Recognition of LmbU by a Helical Minibinder

A tryptophan on one helix of the actinomycete protein LmbU, with tyrosines and leucines nearby, marked the site addressed by an 82-residue minibinder. All structures and binding effects described here were predicted by computation, and none was measured.

Target sequence: MPFDSCRELGCRVALVANCSAWWLGDWLVYGEEAYDDRYEQAIADTELGYQTLRNYAWVARKLPMSRRRDTLSFGHHAEVAALPNEEQDAWLARAEQLSWSSNKLRRALRAAKVANRRASGDETSAHTRALKIDVPSERHDRWQSAAQQTNCSVADWIIATLDRAASEELNT

Starting binder: GEPELRERERRWAEIARRAAEHPEEIEQVGDELADLKDEVMGSQPDDAEQAGRSFNLLVGMHLLLHANPDLARAFNRAERRR

In silico complex, binder last:
Amino acid sequence: MPFDSCRELGCRVALVANCSAWWLGDWLVYGEEAYDDRYEQAIADTELGYQTLRNYAWVARKLPMSRRRDTLSFGHHAEVAALPNEEQDAWLARAEQLSWSSNKLRRALRAAKVANRRASGDETSAHTRALKIDVPSERHDRWQSAAQQTNCSVADWIIATLDRAASEELNT
Amino acid sequence: GEPELRERERRWAEIARRAAEHPEEIEQVGDELADLKDEVMGSQPDDAEQAGRSFNLLVGMHLLLHANPDLARAFNRAERRR
Repeated sequence: MPFDSCRELGCRVALVANCSAWWLGDWLVYGEEAYDDRYEQAIADTELGYQTLRNYAWVARKLPMSRRRDTLSFGHHAEVAALPNEEQDAWLARAEQLSWSSNKLRRALRAAKVANRRASGDETSAHTRALKIDVPSERHDRWQSAAQQTNCSVADWIIATLDRAASEELNT
Repeated sequence: GEPELRERERRWAEIARRAAEHPEEIEQVGDELADLKDEVMGSQPDDAEQAGRSFNLLVGMHLLLHANPDLARAFNRAERRR
């Protein structure tokens, strides 16, 4: 393969192999709009598990096709999905330009969040509140596994999941 | 409709079998998988049951591509040619 094709092939291999999550997310969004409750029943027995499918649909809603970066994986987009659109675009552009993995992007996002709290000088006061929830070990293990599938910590996964659920409840 | 969906399900079963049993055919299997994906993605299922079966084909393709890097590379080459 030509040199340029080899580099593009590497990016396209990762993108297409990881972009099958986009196929599923987009089809879930379409099917929920086009079909009734029988559609959800028809897909209930898939091997992927219900929470994985809901996450794919959520990311697909947060990042419509026009704002997705072909050189970045679904995982990169999942890392920024909870952010405002402008921040999503800025972080994706930076990850693309610097050829970051989704893990590197996640670490940079975490570092920026910490730095922002320190710069504000209000890291532990009324801006944030601690939440402690005791959960059965089995449930915590399931959440940890789901978080690993989406390339995030369990804490970040919990926050993203609750934000999505709250958004759905507050919309009519 | 139903005849087209049954044909796609048959083609999927053949693709999955060939990917496992005939690695020497991986380029051809990758081409056939790319065609099948485009057909499923472009289809308009008649009802929720057919839509669910079409979704399950995409789930199968997703799982196979993540489990089989050689097929994923062949699939990507096929996609690039399109």

The binder laid its third helix across the target's Trp27 and Leu24, while its second and fourth helices flanked the target's Trp23. Each mutant was made from the best design so far, the incumbent, and compared with it. Replacements always refer to the binder.

Mutant 1. Ser43 to Asp, Gln44 to Pro and Glu79 to Met were combined. Ser43, in a loop, had grazed the target's Trp27, while its neighbor Gln44 and Glu79 in helix 4 had no steady contact. Against the incumbent, predicted binding was far weaker. No reliable complex emerged, and the sparse original contacts did not explain why.

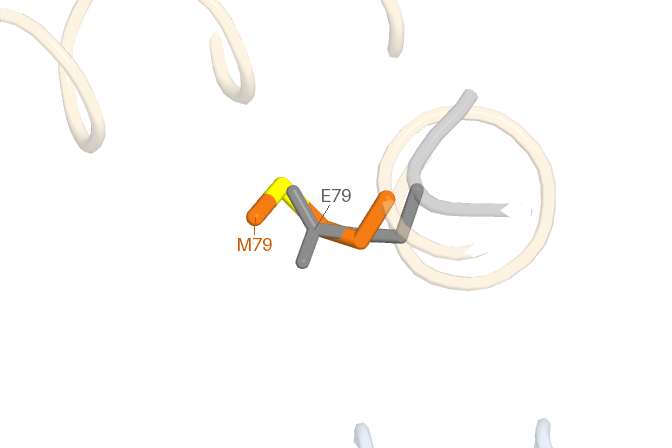
Glu79 to Met on the earlier pose, with the old side chain gray and the new one orange; target residues, blue in these close-ups, are too distant to appear. Dashes in these pictures mark polar contacts in a single prediction; the text follows the consensus of the predictions, so the two can differ.

Mutant 2. Gln44 to Pro was joined by Ala48 to Pro and Phe75 to Ala. Gln44 had no steady partner, Ala48 had rested on the target's Arg38 and Tyr39, and Phe75 on its Val16 and Trp23. The computed verdict was highly beneficial, and this mutant became the incumbent. Pro44 packed against the target's Trp27 and Tyr30, Pro48 kept the alanine's partners, and Ala75 only brushed Val16. The binder's Val40 also reached Trp27, and its His62 gained a hydrogen bond to the target's Tyr56. The prolines may have stiffened the loop and the start of helix 3, though no replacement could be credited alone.

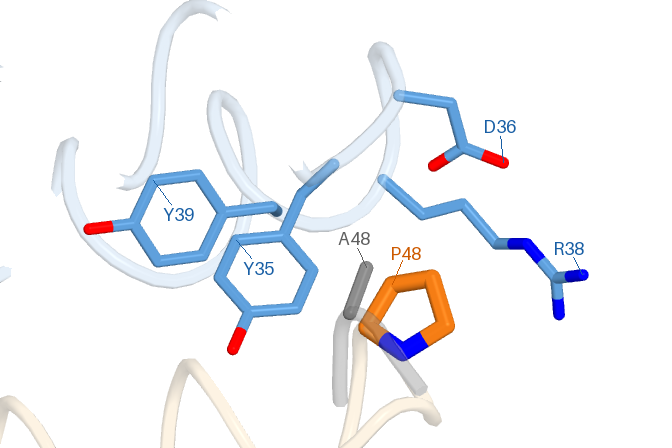
Ala48 to Pro beside the target's Tyr35, Asp36, Arg38 and Tyr39.

Mutant 3. The replacements were Leu33 to Ile, Asp46 to Glu and Phe55 to Leu. Leu33 and Asp46 had skimmed the target's Trp23 and Tyr35, respectively, whereas Phe55 had nestled among its Leu24, Trp27, Leu28, Ile43, Thr46 and Leu53. The combination tended to worsen modelled binding greatly. Leu55 retained only Ile43 and Thr46, and the binder's loop lost both Pro44's packing and Pro45's backbone hydrogen bond to Tyr35. An underfilled hydrophobic pocket was the likeliest cause.

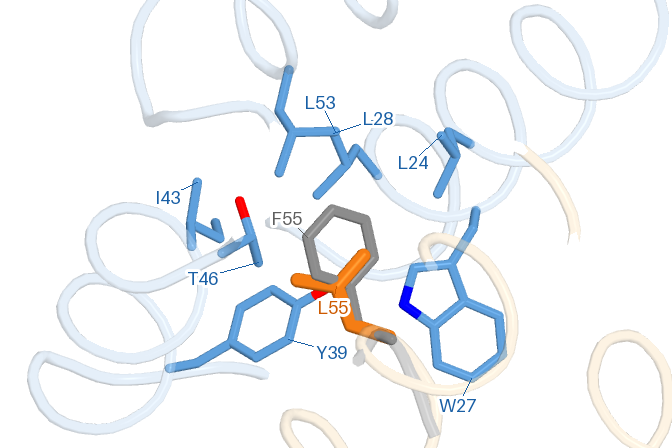
Phe55 to Leu among the target's Leu24, Trp27, Leu28, Tyr39, Ile43, Thr46 and Leu53.

Mutant 4. Leu33 to Phe accompanied Ala51 to Met and His62 to Met. Leu33 had lain just within reach of the target's Trp23, Ala51 against its Tyr35 and Tyr39, and His62 among its Ala21, Leu24 and Leu48, hydrogen-bonded to Ser20 and Tyr56. Introducing the three sharply lowered predicted affinity. The complex could not be modelled with confidence. Methionine could not have reproduced the histidine's hydrogen bonds, and crowding at position 51 may have added to the cost.

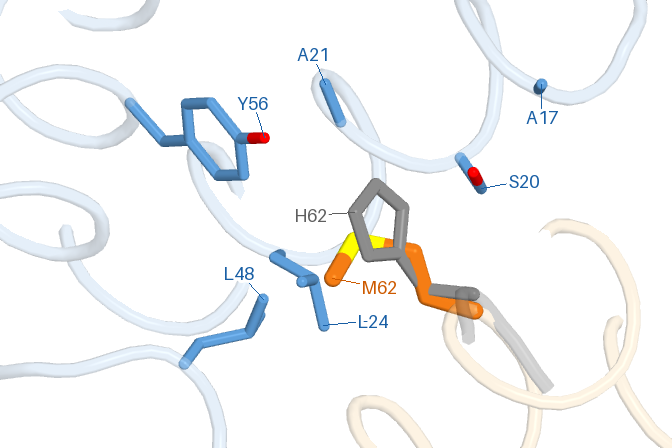
His62 to Met on the earlier pose, near the target's Ser20, Leu24, Leu48 and Tyr56.

Mutant 5. Asn76 to Ser shortened a helix 4 residue that had leaned on the target's Val16. The binder's computed hold was essentially unchanged, and the incumbent stayed. Serine kept that contact, suggesting that the amide was dispensable, although the binder's Val59 lost touch with the target's Leu48.

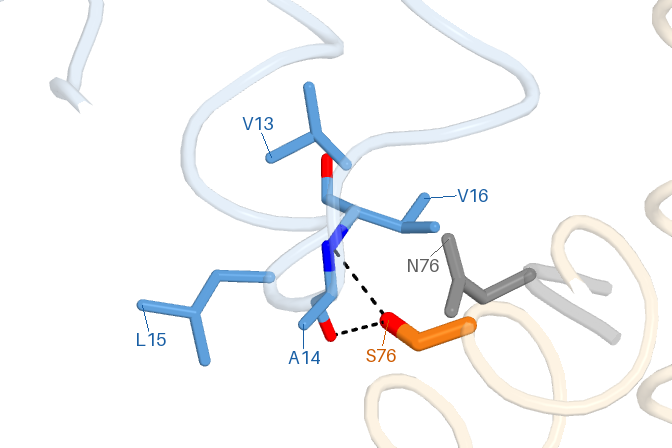
Asn76 to Ser near the target's Val13, Ala14, Leu15 and Val16.

Mutant 6. Asn56 to Asp altered a helix 3 residue that had lightly touched the target's Thr46. Relative to the incumbent, predicted binding was much weaker. No dependable pose was found. Since the two side chains were almost the same size, repulsion from the target's acidic Asp45 and Glu47 was a plausible reason.

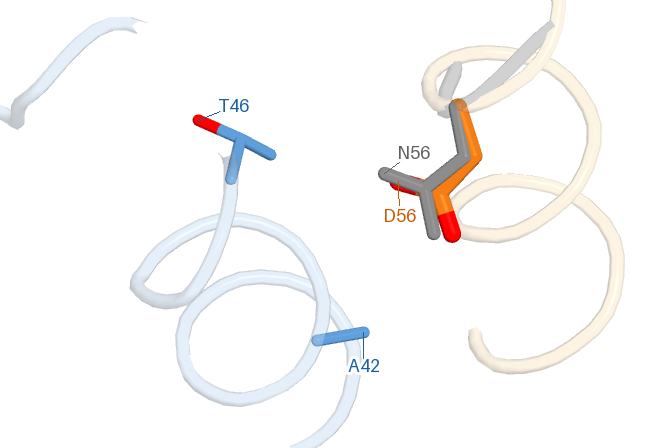
Asn56 to Asp on the earlier pose, beside the target's Ala42 and Thr46.

Mutant 7. Leu65 to Phe enlarged a helix 3 side chain that had packed against the target's Val16 and Trp23. The modelled effect was strongly detrimental. The ring kept Trp23 but exchanged Val16 for Ser20, and the binder's Met41 picked up Trp27. The flat ring probably fitted this space less well than branched leucine.

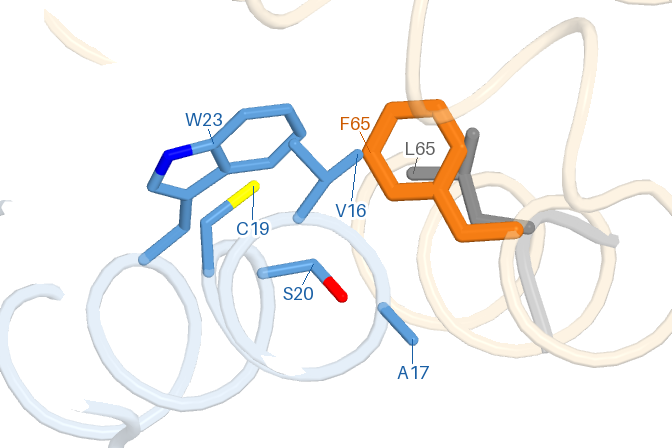
Leu65 to Phe near the target's Val16, Ala17, Cys19, Ser20 and Trp23.

Mutant 8. Ala51 to Met, Phe55 to Tyr and Asn76 to Thr were made together. The old residues had met, in turn, the target's Tyr35 and Tyr39, its hydrophobic pocket, and its Val16. This set was expected to worsen binding severely. It yielded no trustworthy complex. A hydroxyl buried in the pocket or a long side chain forced against the tyrosines could have been responsible.

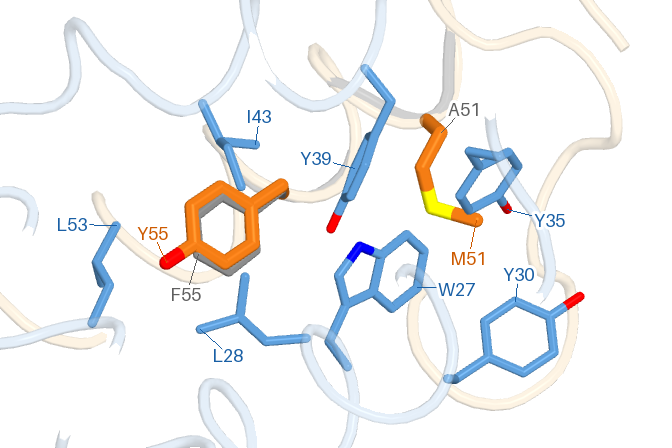
Phe55 to Tyr and Ala51 to Met on the earlier pose, near the target's Trp27, Tyr35, Tyr39 and Ile43.

Mutant 9. Asp46 to Glu came with Ala51 to Ile and Leu58 to Ile. Asp46 had grazed the target's Tyr35, Ala51 had fitted against Tyr35 and Tyr39, and Leu58 had covered Trp27. Introducing them cut computed affinity steeply. The binder's placement became uncertain. Isoleucine branches next to the backbone, and two such residues may have disturbed helix 3 or its fit to the aromatic rings.

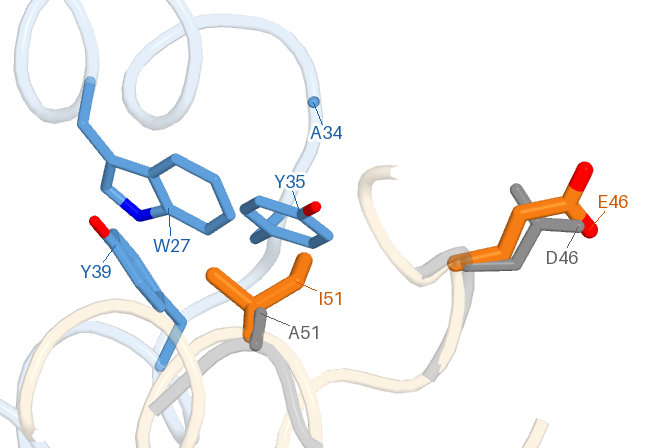
Ala51 to Ile and Asp46 to Glu on the earlier pose, by the target's Trp27, Ala34, Tyr35 and Tyr39.

Mutant 10. Ala72 to Leu added bulk in helix 4, where alanine had scarcely reached the target's Val16. The binder's predicted hold was weaker. Leucine packed on Val16 and Ala17, but the binder's His66 lost a hydrogen bond to the Ala17 backbone. The added bulk may have displaced this edge of the interface.

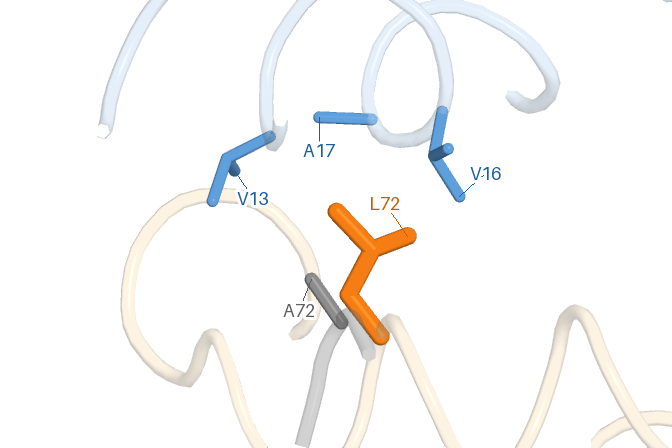
Ala72 to Leu beside the target's Val13, Val16 and Ala17.

Mutant 11. Asn56 to Lys returned to the residue at the fringe of the target's Thr46. Against the incumbent, modelled binding was stronger, and Lys56 was carried forward. Lysine made only glancing contact with the target's Ala42 and Asp45. Taken with the aspartate result, this suggested general attraction to an acidic patch rather than a fixed salt bridge.

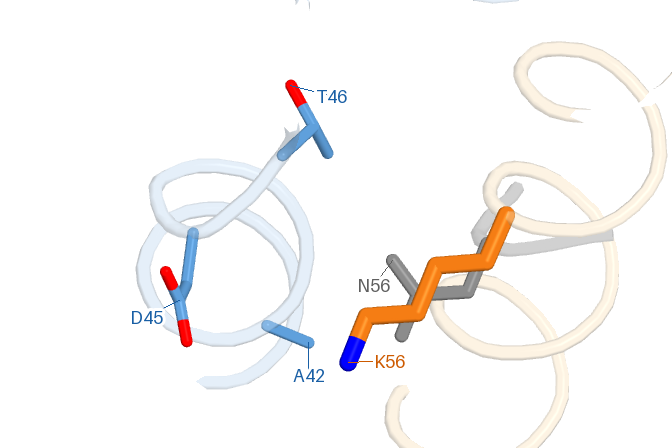
Asn56 to Lys near the target's Ala42, Asp45 and Thr46.

Mutant 12. The replacements were Ala51 to Ser, Ser54 to Thr and His66 to Asn. Ala51 had packed on the target's Tyr35 and Tyr39, Ser54 on Trp27, and His66 now only brushed Ala17. The computed verdict was heavily detrimental. Thr54 and Asn66 kept their partners, but both Ser51 and the binder's Pro48 lost Tyr39. A polar group at position 51 may have loosened the packing on that ring.

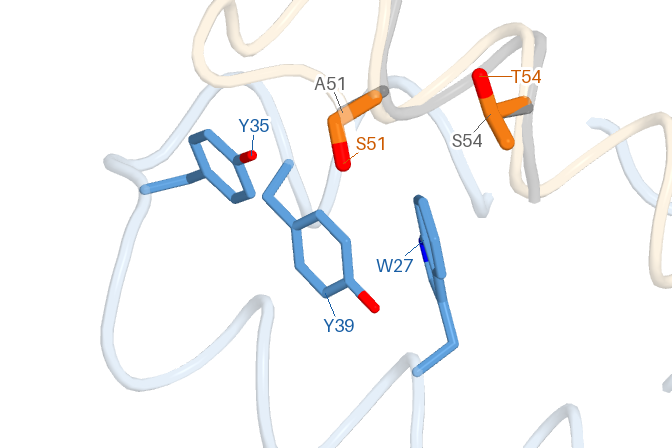
Ala51 to Ser and Ser54 to Thr beside the target's Trp27, Tyr35 and Tyr39.

Mutant 13. Asn76 to Ser, at the contact with the target's Val16, was repeated with Lys56 present. It tended to leave predicted binding alone and was not adopted. Serine kept the packing and added a hydrogen bond to the Val16 backbone, which perhaps did little more than replace a bond to water.

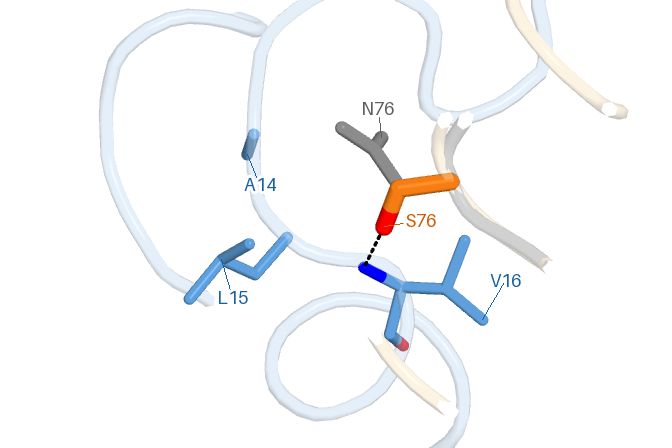
Asn76 to Ser near the target's Ala14, Leu15 and Val16, with the old binder laid onto the new pose.

Mutant 14. Ser54 to Gln lengthened a helix 3 residue that had sat against the target's Trp27. Introducing it greatly lowered computed affinity. Glutamine still touched Trp27, but the binder's Pro44 lost both that ring and Tyr30. The longer side chain apparently pushed the loop aside.

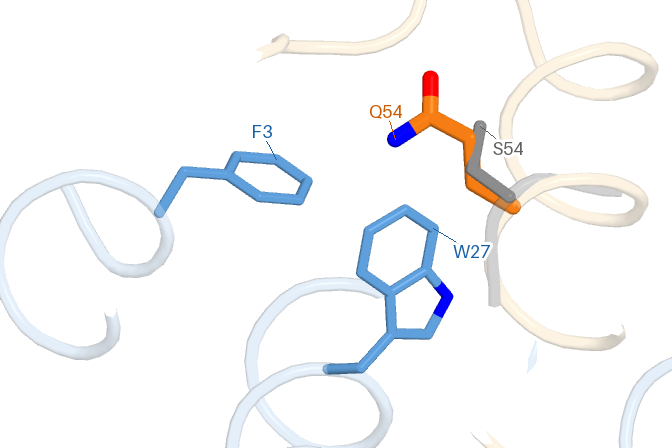
Ser54 to Gln near the target's Phe3 and Trp27, with the old binder laid onto the new pose.

Mutant 15. Ala51, Gly52 and His62 each went to Trp. Ala51 had abutted the target's Tyr35 and Tyr39, Gly52 had skimmed Tyr39, Ala42 and Ile43, and His62 had hydrogen-bonded to Ser20 and Tyr56. The binder's modelled hold was far weaker. No convincing complex formed, probably because this close-fitting face had no room for three indole rings.

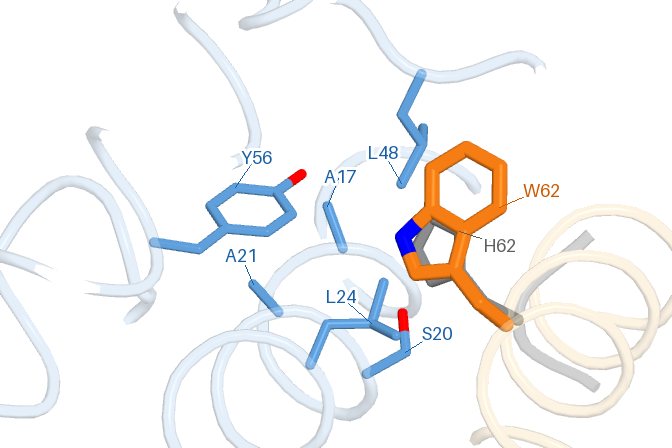
His62 to Trp among the target's Ala17, Ser20, Ala21, Leu24, Leu48 and Tyr56.

Mutant 16. Asp46 to Pro, Ala51 to Ser and Met61 to Gln were combined. Asp46 had grazed the target's Tyr35, Ala51 had met Tyr35 and Tyr39, and Met61 had lain on Trp23. Against the incumbent, predicted binding was much weaker. The pose was unresolved. Two nonpolar contacts with aromatic rings had turned polar, and a further proline may have distorted the loop.

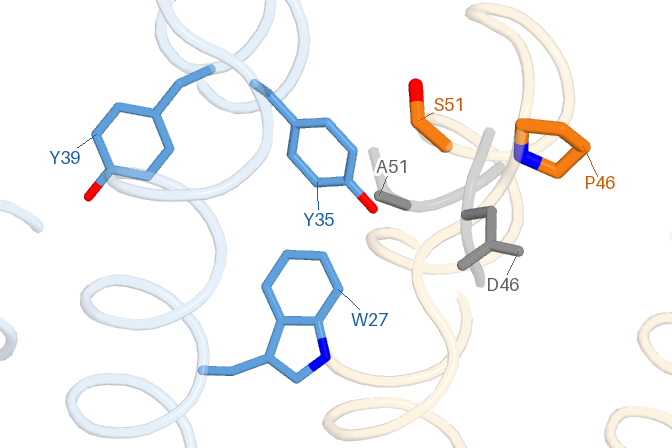
Ala51 to Ser and Asp46 to Pro near the target's Trp27, Tyr35 and Tyr39.

Mutant 17. Pro48 to Ala and Ala75 to Phe restored two starting residues, alongside His66 to Asn. Pro48 had packed on the target's Arg38 and Tyr39, while Ala75 and His66 had brushed Val16 and Ala17, respectively. The computed effect was strongly detrimental. Ala48 added Tyr35 and Phe75 regained Trp23, yet the binder's Pro44 came away from Trp27 and Tyr30. Its packing therefore seemed to depend on residues elsewhere, though the three replacements could not be separated.

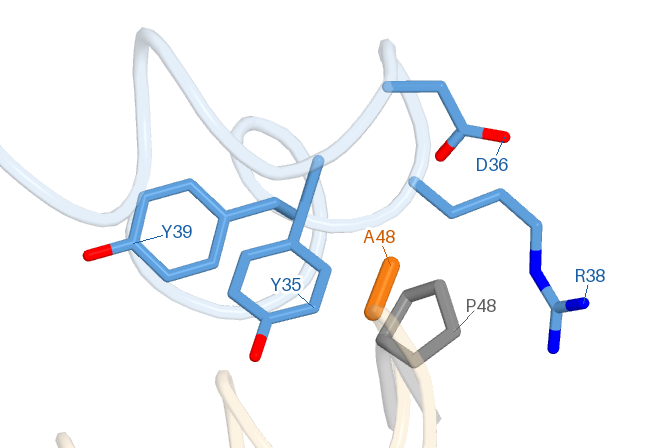
Pro48 to Ala beside the target's Tyr35, Asp36, Arg38 and Tyr39.

The best design was mutant 11, which carried Gln44 to Pro, Ala48 to Pro, Asn56 to Lys and Phe75 to Ala. Its interface was modelled with confidence, and it was predicted to bind far better than the starting binder.

Final binder: GEPELRERERRWAEIARRAAEHPEEIEQVGDELADLKDEVMGSPPDDPEQAGRSFKLLVGMHLLLHANPDLARAANRAERRR

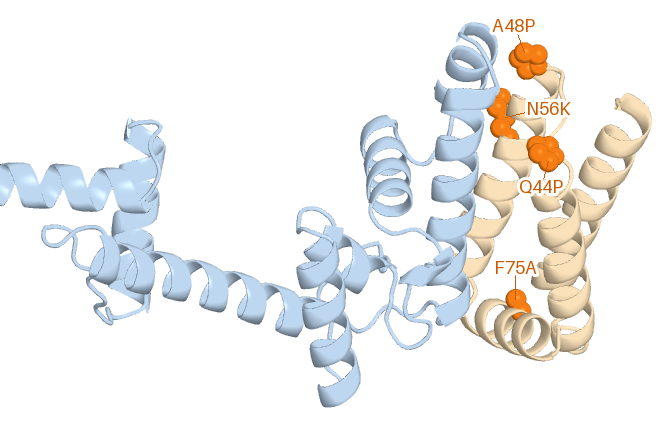
The final complex, with the target pale blue, the binder pale orange and the side chains changed from the start as orange spheres.

The predictions favored a binder anchored by helix 3, with Phe55 filling the target's pocket between Leu24, Trp27 and Ile43, and His62 bonding to its Ser20 and Tyr56. Small residues suited the aromatic surfaces: Ala51 against the target's Tyr35 and Tyr39, and Ser54 against Trp27. The binder's Leu58, Met61 and Leu65 supplied nonpolar cover for the two tryptophans. Support for positions 51, 55, 58, 61 and 62 came from contacts and combined replacements only.

Around this core, the predictions favored Pro44, Pro48 and Ala75 as a set, and a positive charge at position 56 near the target's Asp45. Position 76 accepted asparagine or serine. They disfavored a negative charge at 56 and extra bulk at 54, 65 or 72, and every mutant that replaced Ala51 fared much worse.